Client: The target is a bacterial carbonic anhydrase: MKPGDAHIIRNAGGIVTDDVLRSVLISHHLLGTQELMIIEHTDCGMLTFSDDDLLERLRQKAGTAVVAPARFFAFRDLEANVREQIEKVRSHPWIPAHFVVRGFIYDVKTGRVREVSA

My starting binder is an 85-residue minibinder: DDSYEPFRLLFRIILDMLSEDSPFYGWIFLLKPGIRDHLIKALSNLEEVGEEYKKYKRIFKNDKKRRKEPKRIVLKLVYKKFLKN

Computed backbone of the complex, before any changes:
């Protein structure tokens, strides 16, 4: 394995945002990557709040004039969220059907990784 | 932040998760052909790394001067065991 054979994007929740899609498209079409692996974990902090709760907290501190970011992508179901991220990539018109997308959950108590079927 | 060495970054991510410094993060790997099996193999060692970290945290739990020693020891073991090539 050599430098440049893999690249890691890290964000809160492992969420396929528009900027992640931008990176995937550049990486696939210009750098030759063929596969995406999404890894989320049990006991993720994104399971502990809702977007509305966080927005309310922030608006109480700084007022209501700020309108962005409008979403934080908190989730209540870890496995369903991984499936949603896989689908965001697979359904994108510029990502070919042969581009491989797989999702995994790391169990922080056992240290084991399992694949999420989608 | 280190996007050029997937095994090193993976082990850093594991240790960050064990230290509770980044409990909100997930990871997205962009892979060239043939890399998946290497990464899956590295991931299969996560349980062992976690157990080693818990062991050294217990050893040093009452040593305020060496609170970071468990992380340093485990990082050396990870480097030696998984990055020897």
């Amino acid at each position: 394995m050599k430098p440049g054979d893999a690249h890691i994007i890290r964000n809160a929740g492992g969420i396929v945002t528009d900027d992640v899609l931008r990176s995937v498209l550049i990486s696939h079409h210009l750098l030759g990557t063929q596969e995406l692996m999404i890894i989320e974990h049990t006991d993720c902090g994104m399971l502990t709040f809702s977007d509305d709760d966080l927005l309310e907290r922030l608006r109480q501190k700084a007022g209501t004039a700020v309108v962005a970011p409008a979403r934080f992508f908190a989730f209540r179901d870890l496995e369903a969220n991984v499936r949603e991220q896989i689908e965001k990539v697979r359904s994108h018109p510029w990502i070919p059907a042969h581009f491989v997308v797989r999702g995994f959950i790391y169990d922080v108590k056992t240290g084991r990784v399992r694949e999420v079927s989608a | 932040d280190d996007s050029y060495e997937p095994f090193r970054l993976l082990f850093r991510i594991i240790l960050d998760m064990l230290s509770e410094d980044s409990p909100f993060y997930g990871w997205i790997f962009l892979l060239k052909p043939g890399i998946r099996d290497h990464l899956i193999k590295a991931l299969s060692n996560l349980e062992e790394v976690g157990e080693e970290y818990k062991k050294y945290k217990r050893i040093f739990k009452n040593d305020k001067k060496r609170r970071k020693e468990p992380k340093r020891i485990v990082l050396k073991l990870v480097y030696k065991k998984f990055l020897k090539n």

Where do they meet?

Consultant: Binder residues 25 to 31 form a strand that makes backbone hydrogen bonds with two target strands, around H7 to N11 and Q34 to I39. The binder's first helix lies against target I8 and R10, and its second reaches target M37, Y106 and V113. These complexes are models, and every binding outcome is a prediction drawn from them.

Client: In the first trial, what happens to affinity with Y25F and E47D?

Consultant: Predicted affinity holds steady, so the starting design remains the baseline. F25 still packs against target R10 and N11 and adds A12, suggesting the hydroxyl is dispensable. The shorter D47 preserves the salt bridge to target R112.

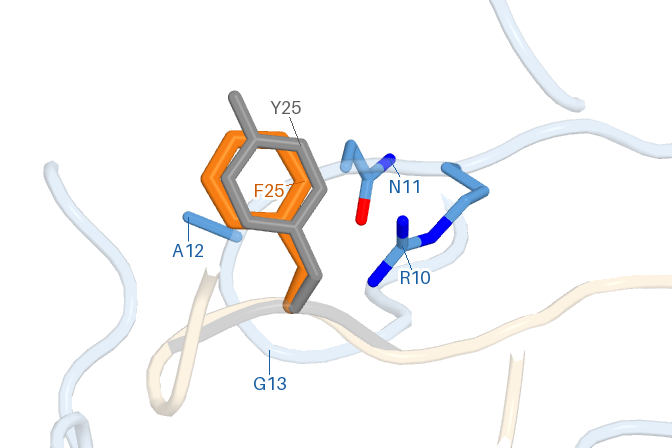
Y25F beside target R10, N11 and A12, with the old side chain gray, the new one orange and target residues blue. Dashes in these pictures mark polar contacts in a single prediction; a bond that most other predictions lack is treated as absent in the text.

Client: Does the binder bind better with W27T and I35M?

Consultant: No, about the same in the prediction. T27 gives up the tryptophan's packing against target I39 and H41 but hydrogen-bonds to R10, perhaps in compensation. M35 loses target M1 and only grazes D5.

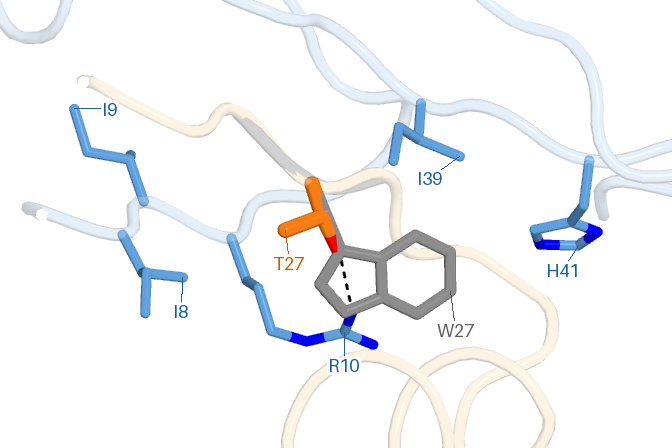
W27T with target R10, I39 and H41.

Client: Would a variant with P23L and I35K be a stronger or weaker candidate?

Consultant: Neither; it is predicted to be equivalent. Position 23 bonds to target H41 and G45 through its backbone, which leucine preserves. K35 lets go of target M1 and D5 at no evident cost.

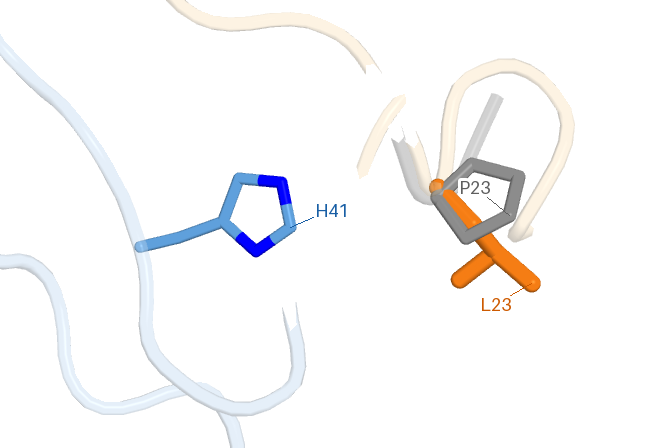
P23L near target H41.

Client: Would adding L9I and S22Q to the baseline improve our hit?

Consultant: No, the models call it a lateral change. I9 loses the leucine's contact with target I8, and Q22, like the serine, just brushes target R10.

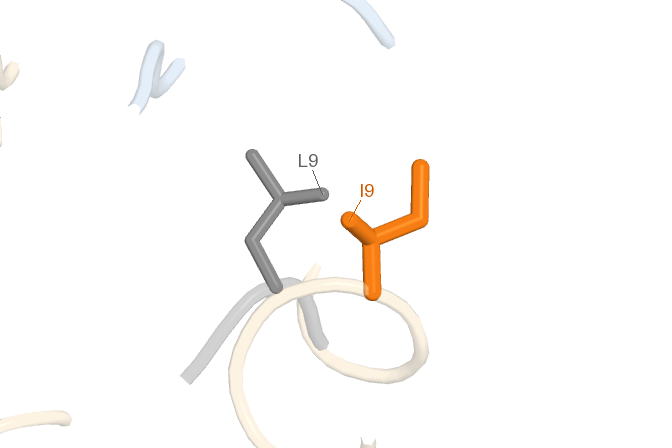
L9I, with the old binder superimposed on the new pose and no target residue close enough to draw.

Client: How does affinity respond to E5S, R36W and L43F?

Consultant: It is expected to stay level. W36 trades a salt bridge with target E35 for packing on M37, R102 and F104, and removes a positive charge near R102. F43 sits more fully against target M37, I39 and V113, while S5 skims M1. Gains and losses may cancel.

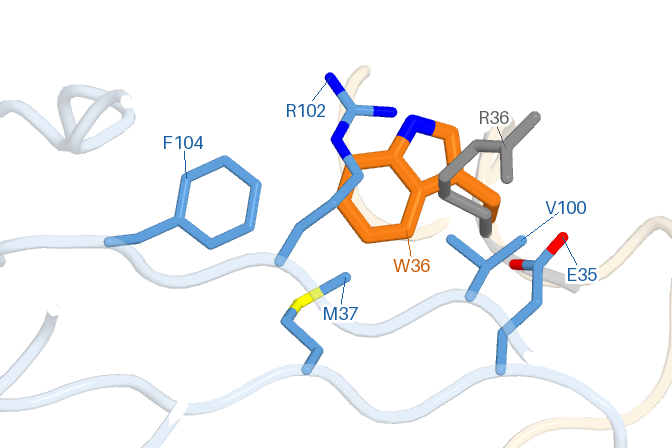
R36W among target E35, M37, R102 and F104.

Client: Is binding better with H38M and L46F?

Consultant: No, computed binding is much the same. M38 picks up target M1, and F46 adds target G111 to the leucine's contacts with Y106 and V113. This extra nonpolar contact brings no evident benefit.

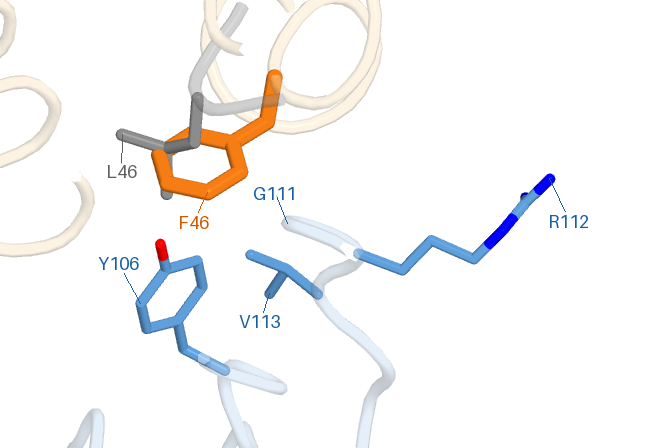
L46F against target Y106, G111 and V113.

Client: Would K54A make a stronger or weaker candidate?

Consultant: Neither, by prediction. The lysine hardly reaches target K109, and alanine settles against T110. Elsewhere, binder D16 loses its salt bridge to target R10, which therefore seems inessential.

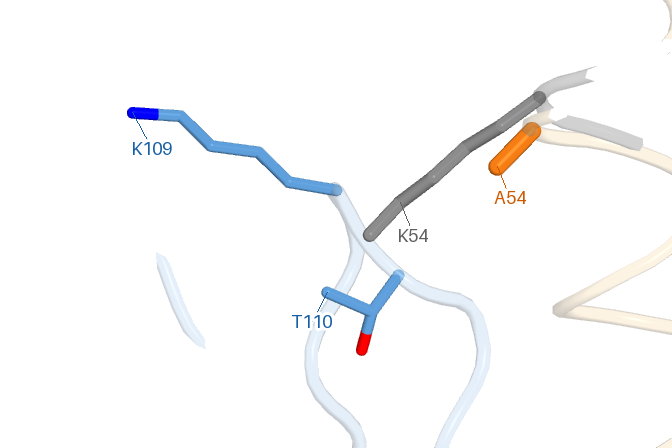
K54A near target K109 and T110, with the old binder superimposed on the new pose.

Client: Would switching to F24I be an improvement?

Consultant: No, a sideways move in the models. In this loop, isoleucine loses target F49, gains A12 and keeps G45, M46 and the backbone bond to G13. A smaller hydrophobic side chain apparently suffices.

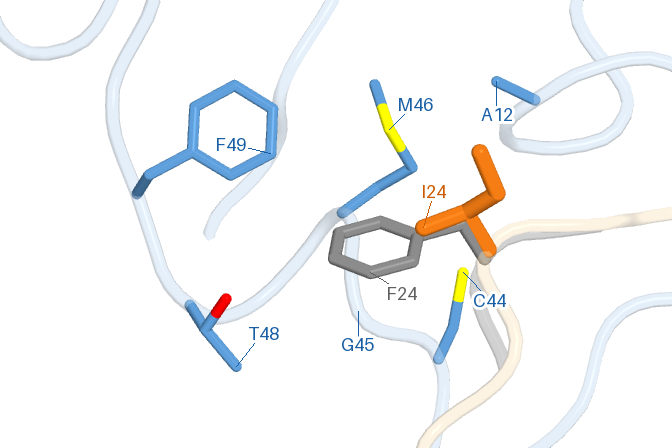
F24I with target A12, G45, M46 and F49.

Client: What do I28E and L30I do to affinity?

Consultant: Predicted affinity is about unchanged. E28 loses target L36 but hydrogen-bonds to the backbone of I15, which may offset placing a charge near nonpolar residues. I30 stays against target V24, exchanging I9 and L36 for S23, S27 and T33. Both keep their strand pairing.

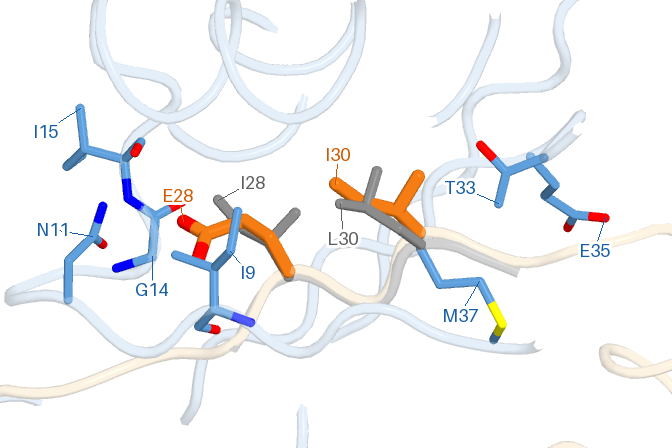
L30I and I28E, with target I9, G14, I15 and T33.

Client: Does it bind better with L31F?

Consultant: Yes, it is predicted to bind better, and this becomes the baseline. F31 keeps the leucine's partners, target A6, E35 and M37, while neighboring binder K32 gains target G32. The larger ring may fill the space more snugly, though the contacts alone don't establish that.

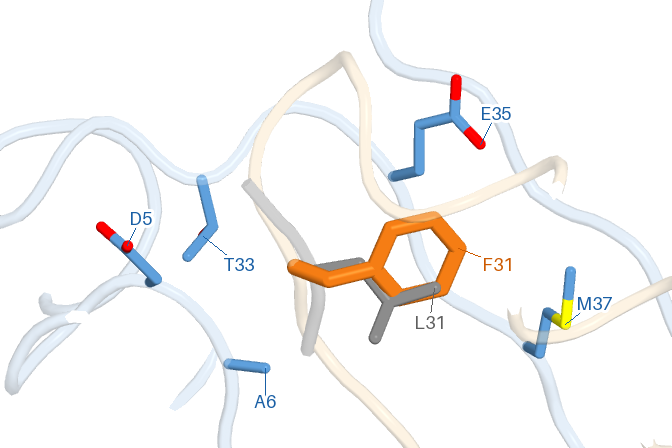
L31F among target A6, E35 and M37.

Client: Would F31R be a stronger or weaker candidate?

Consultant: Far weaker, the prediction says, so F31 stays. No reliable bound arrangement emerges. Since leucine and phenylalanine both fit, I infer that the space by target A6 and M37 needs a hydrophobic occupant, even with the acidic E35 nearby.

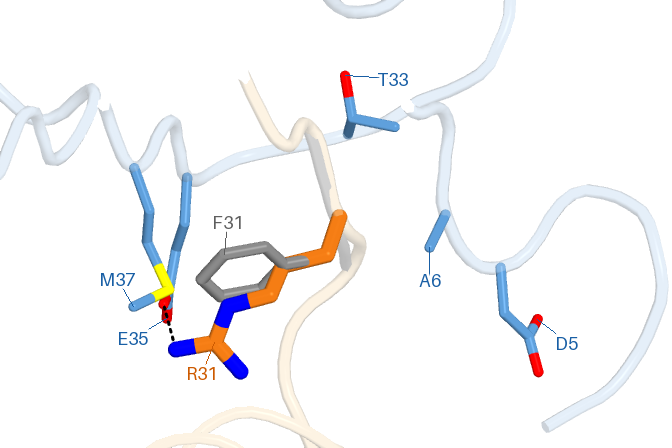
F31R with target A6, E35 and M37.

Client: Would moving to L9V improve our hit?

Consultant: No, the predicted change is lateral. In this baseline, L9 touches target M1, A6 and I8; valine retains only I8, while binder P6 picks up M1. As with isoleucine, reduced packing here seems tolerable.

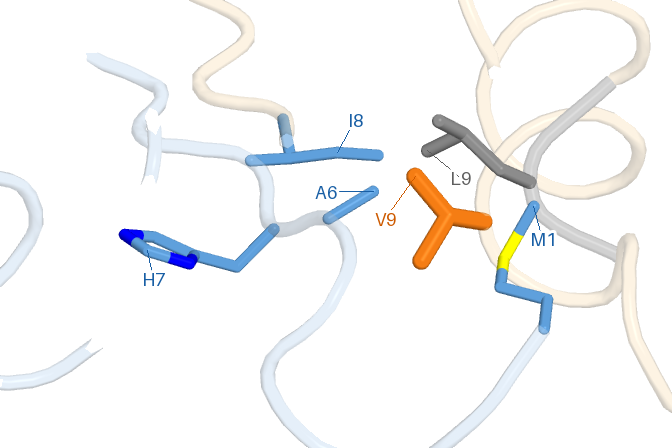
L9V near target M1, A6 and I8.

Client: What happens to affinity with L30Q?

Consultant: Predicted affinity falls sharply, so L30 stays. The leucine packs against target H7, I9, V24 and L36, whereas the glutamine variant cannot be placed with confidence. Isoleucine was tolerated, so the likely problem is burying a polar amide in a largely nonpolar pocket.

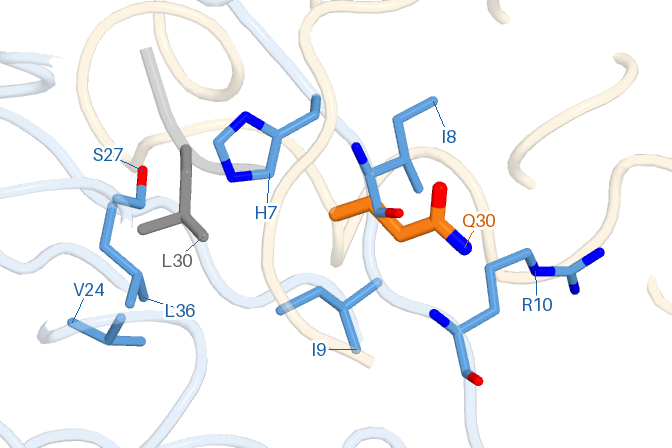
L30Q superimposed on the earlier design's pose, with target H7, I9, V24 and L36.

Client: Do R36L and E51M give better binding?

Consultant: No, modelled binding is about the same. L36 in the binder replaces the salt bridge to target E35 with a backbone hydrogen bond and packs on E35, M37 and R102. M51 scarcely reaches target T110. Again, the arginine looks replaceable.

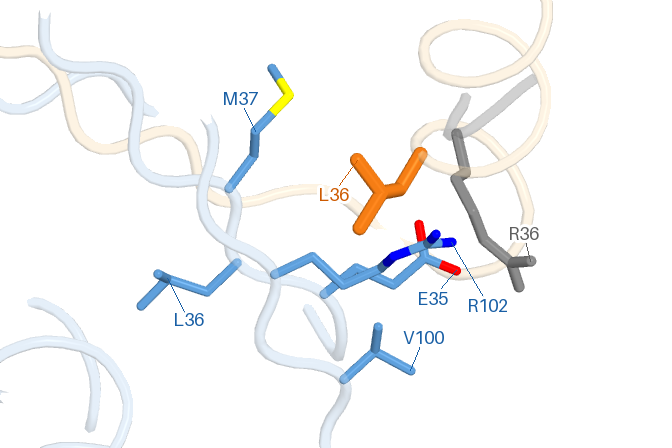
R36L beside target E35, M37 and R102.

Client: Stronger or weaker with F29I and I35M?

Consultant: Stronger, by prediction, and both enter the baseline. I29 keeps its backbone bond to target M37 but sheds the ring's packing on I8, M37 and I39. M35 keeps target M1 and exchanges D5 for A6. These contacts don't readily explain the gain, and neither replacement is tested alone.

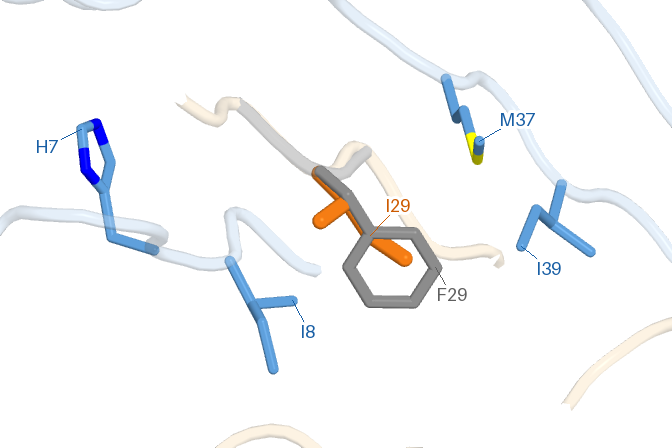
F29I with target I8, M37 and I39.

Client: Would adopting W27Q, L46M and G50H improve our hit?

Consultant: Yes, a large predicted improvement, and all three join the baseline. Q27 keeps target R10 and the backbone bond to I39 but drops the packing on I39 and H41. Binder M46 touches target V113 as well as Y106. Where glycine made no lasting contact, H50 hydrogen-bonds to target Y106 and the K109 backbone and packs on T110 and G111. That new anchor is a plausible cause, but the credit belongs to the group.

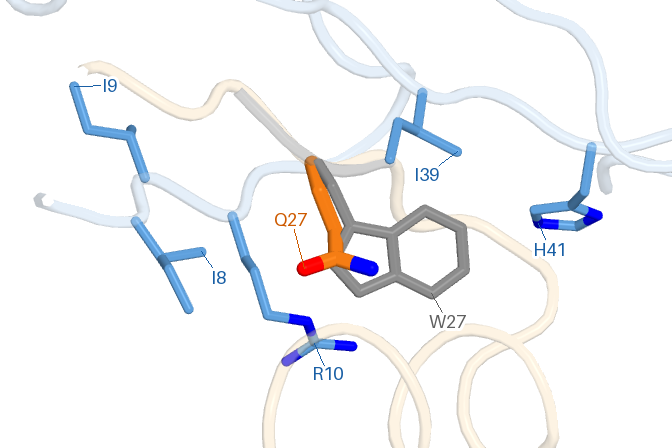
W27Q with target R10, I39 and H41.

Client: What happens to affinity with M17L, P23S and G34E?

Consultant: It holds steady in the prediction, so the baseline stands. L17 keeps target Y106 but loses I39, S23 preserves the backbone bonds to target H41 and G45, and E34 finds no stable partner. Binder E20 gains a salt bridge to target R10, without evident benefit.

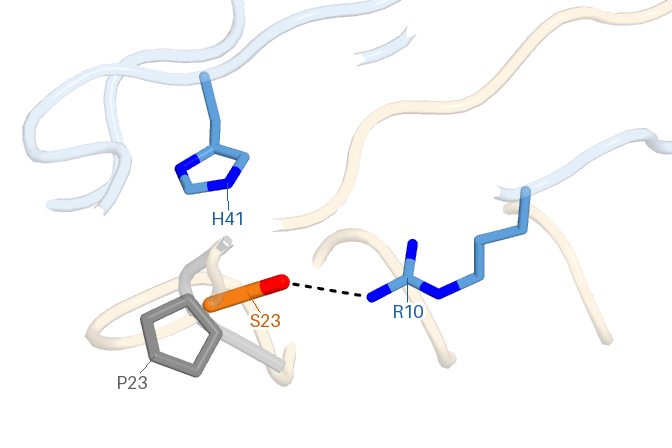
P23S near target R10 and H41.

Client: Which design is best overall?

Consultant: The one carrying W27Q, F29I, L31F, I35M, L46M and G50H, predicted to bind far better than the start: DDSYEPFRLLFRIILDMLSEDSPFYGQIILFKPGMRDHLIKALSNMEEVHEEYKKYKRIFKNDKKRRKEPKRIVLKLVYKKFLKN

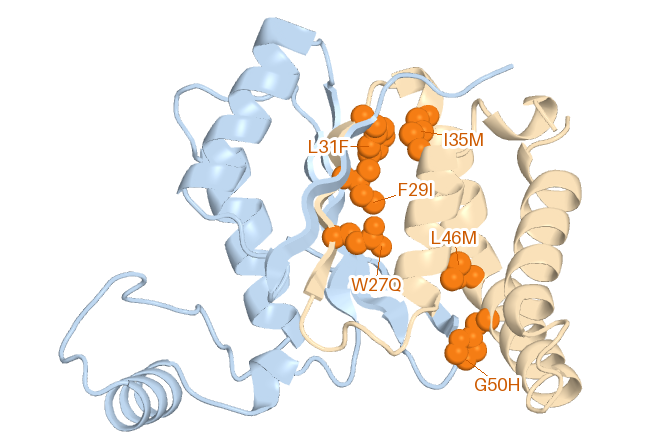
The final complex, with the target pale blue, the binder pale orange and side chains that differ from the start as orange spheres.

Client: So what does this target want from a binder?

Consultant: The predictions favor a binder strand paired with both target strands and anchored by hydrophobic side chains at 30 and 31. Position 30 suits leucine, or isoleucine, against target V24. Position 31 prefers phenylalanine to leucine against target A6 and M37. Avoid glutamine at 30 and arginine at 31, and be wary of other polar residues there.

Positions 27 and 29 need not be aromatic: glutamine and isoleucine serve in the best design. Along the second helix, the models favor methionine at 35 by target A6, methionine at 46 against target Y106 and V113, and histidine at 50 bonding to target Y106 and K109, though all five arrive in combinations.

Binder positions 9, 23, 24 and 36 tolerate the replacements tried, and simply adding bulk or a salt bridge around the edges brings no dependable predicted gain.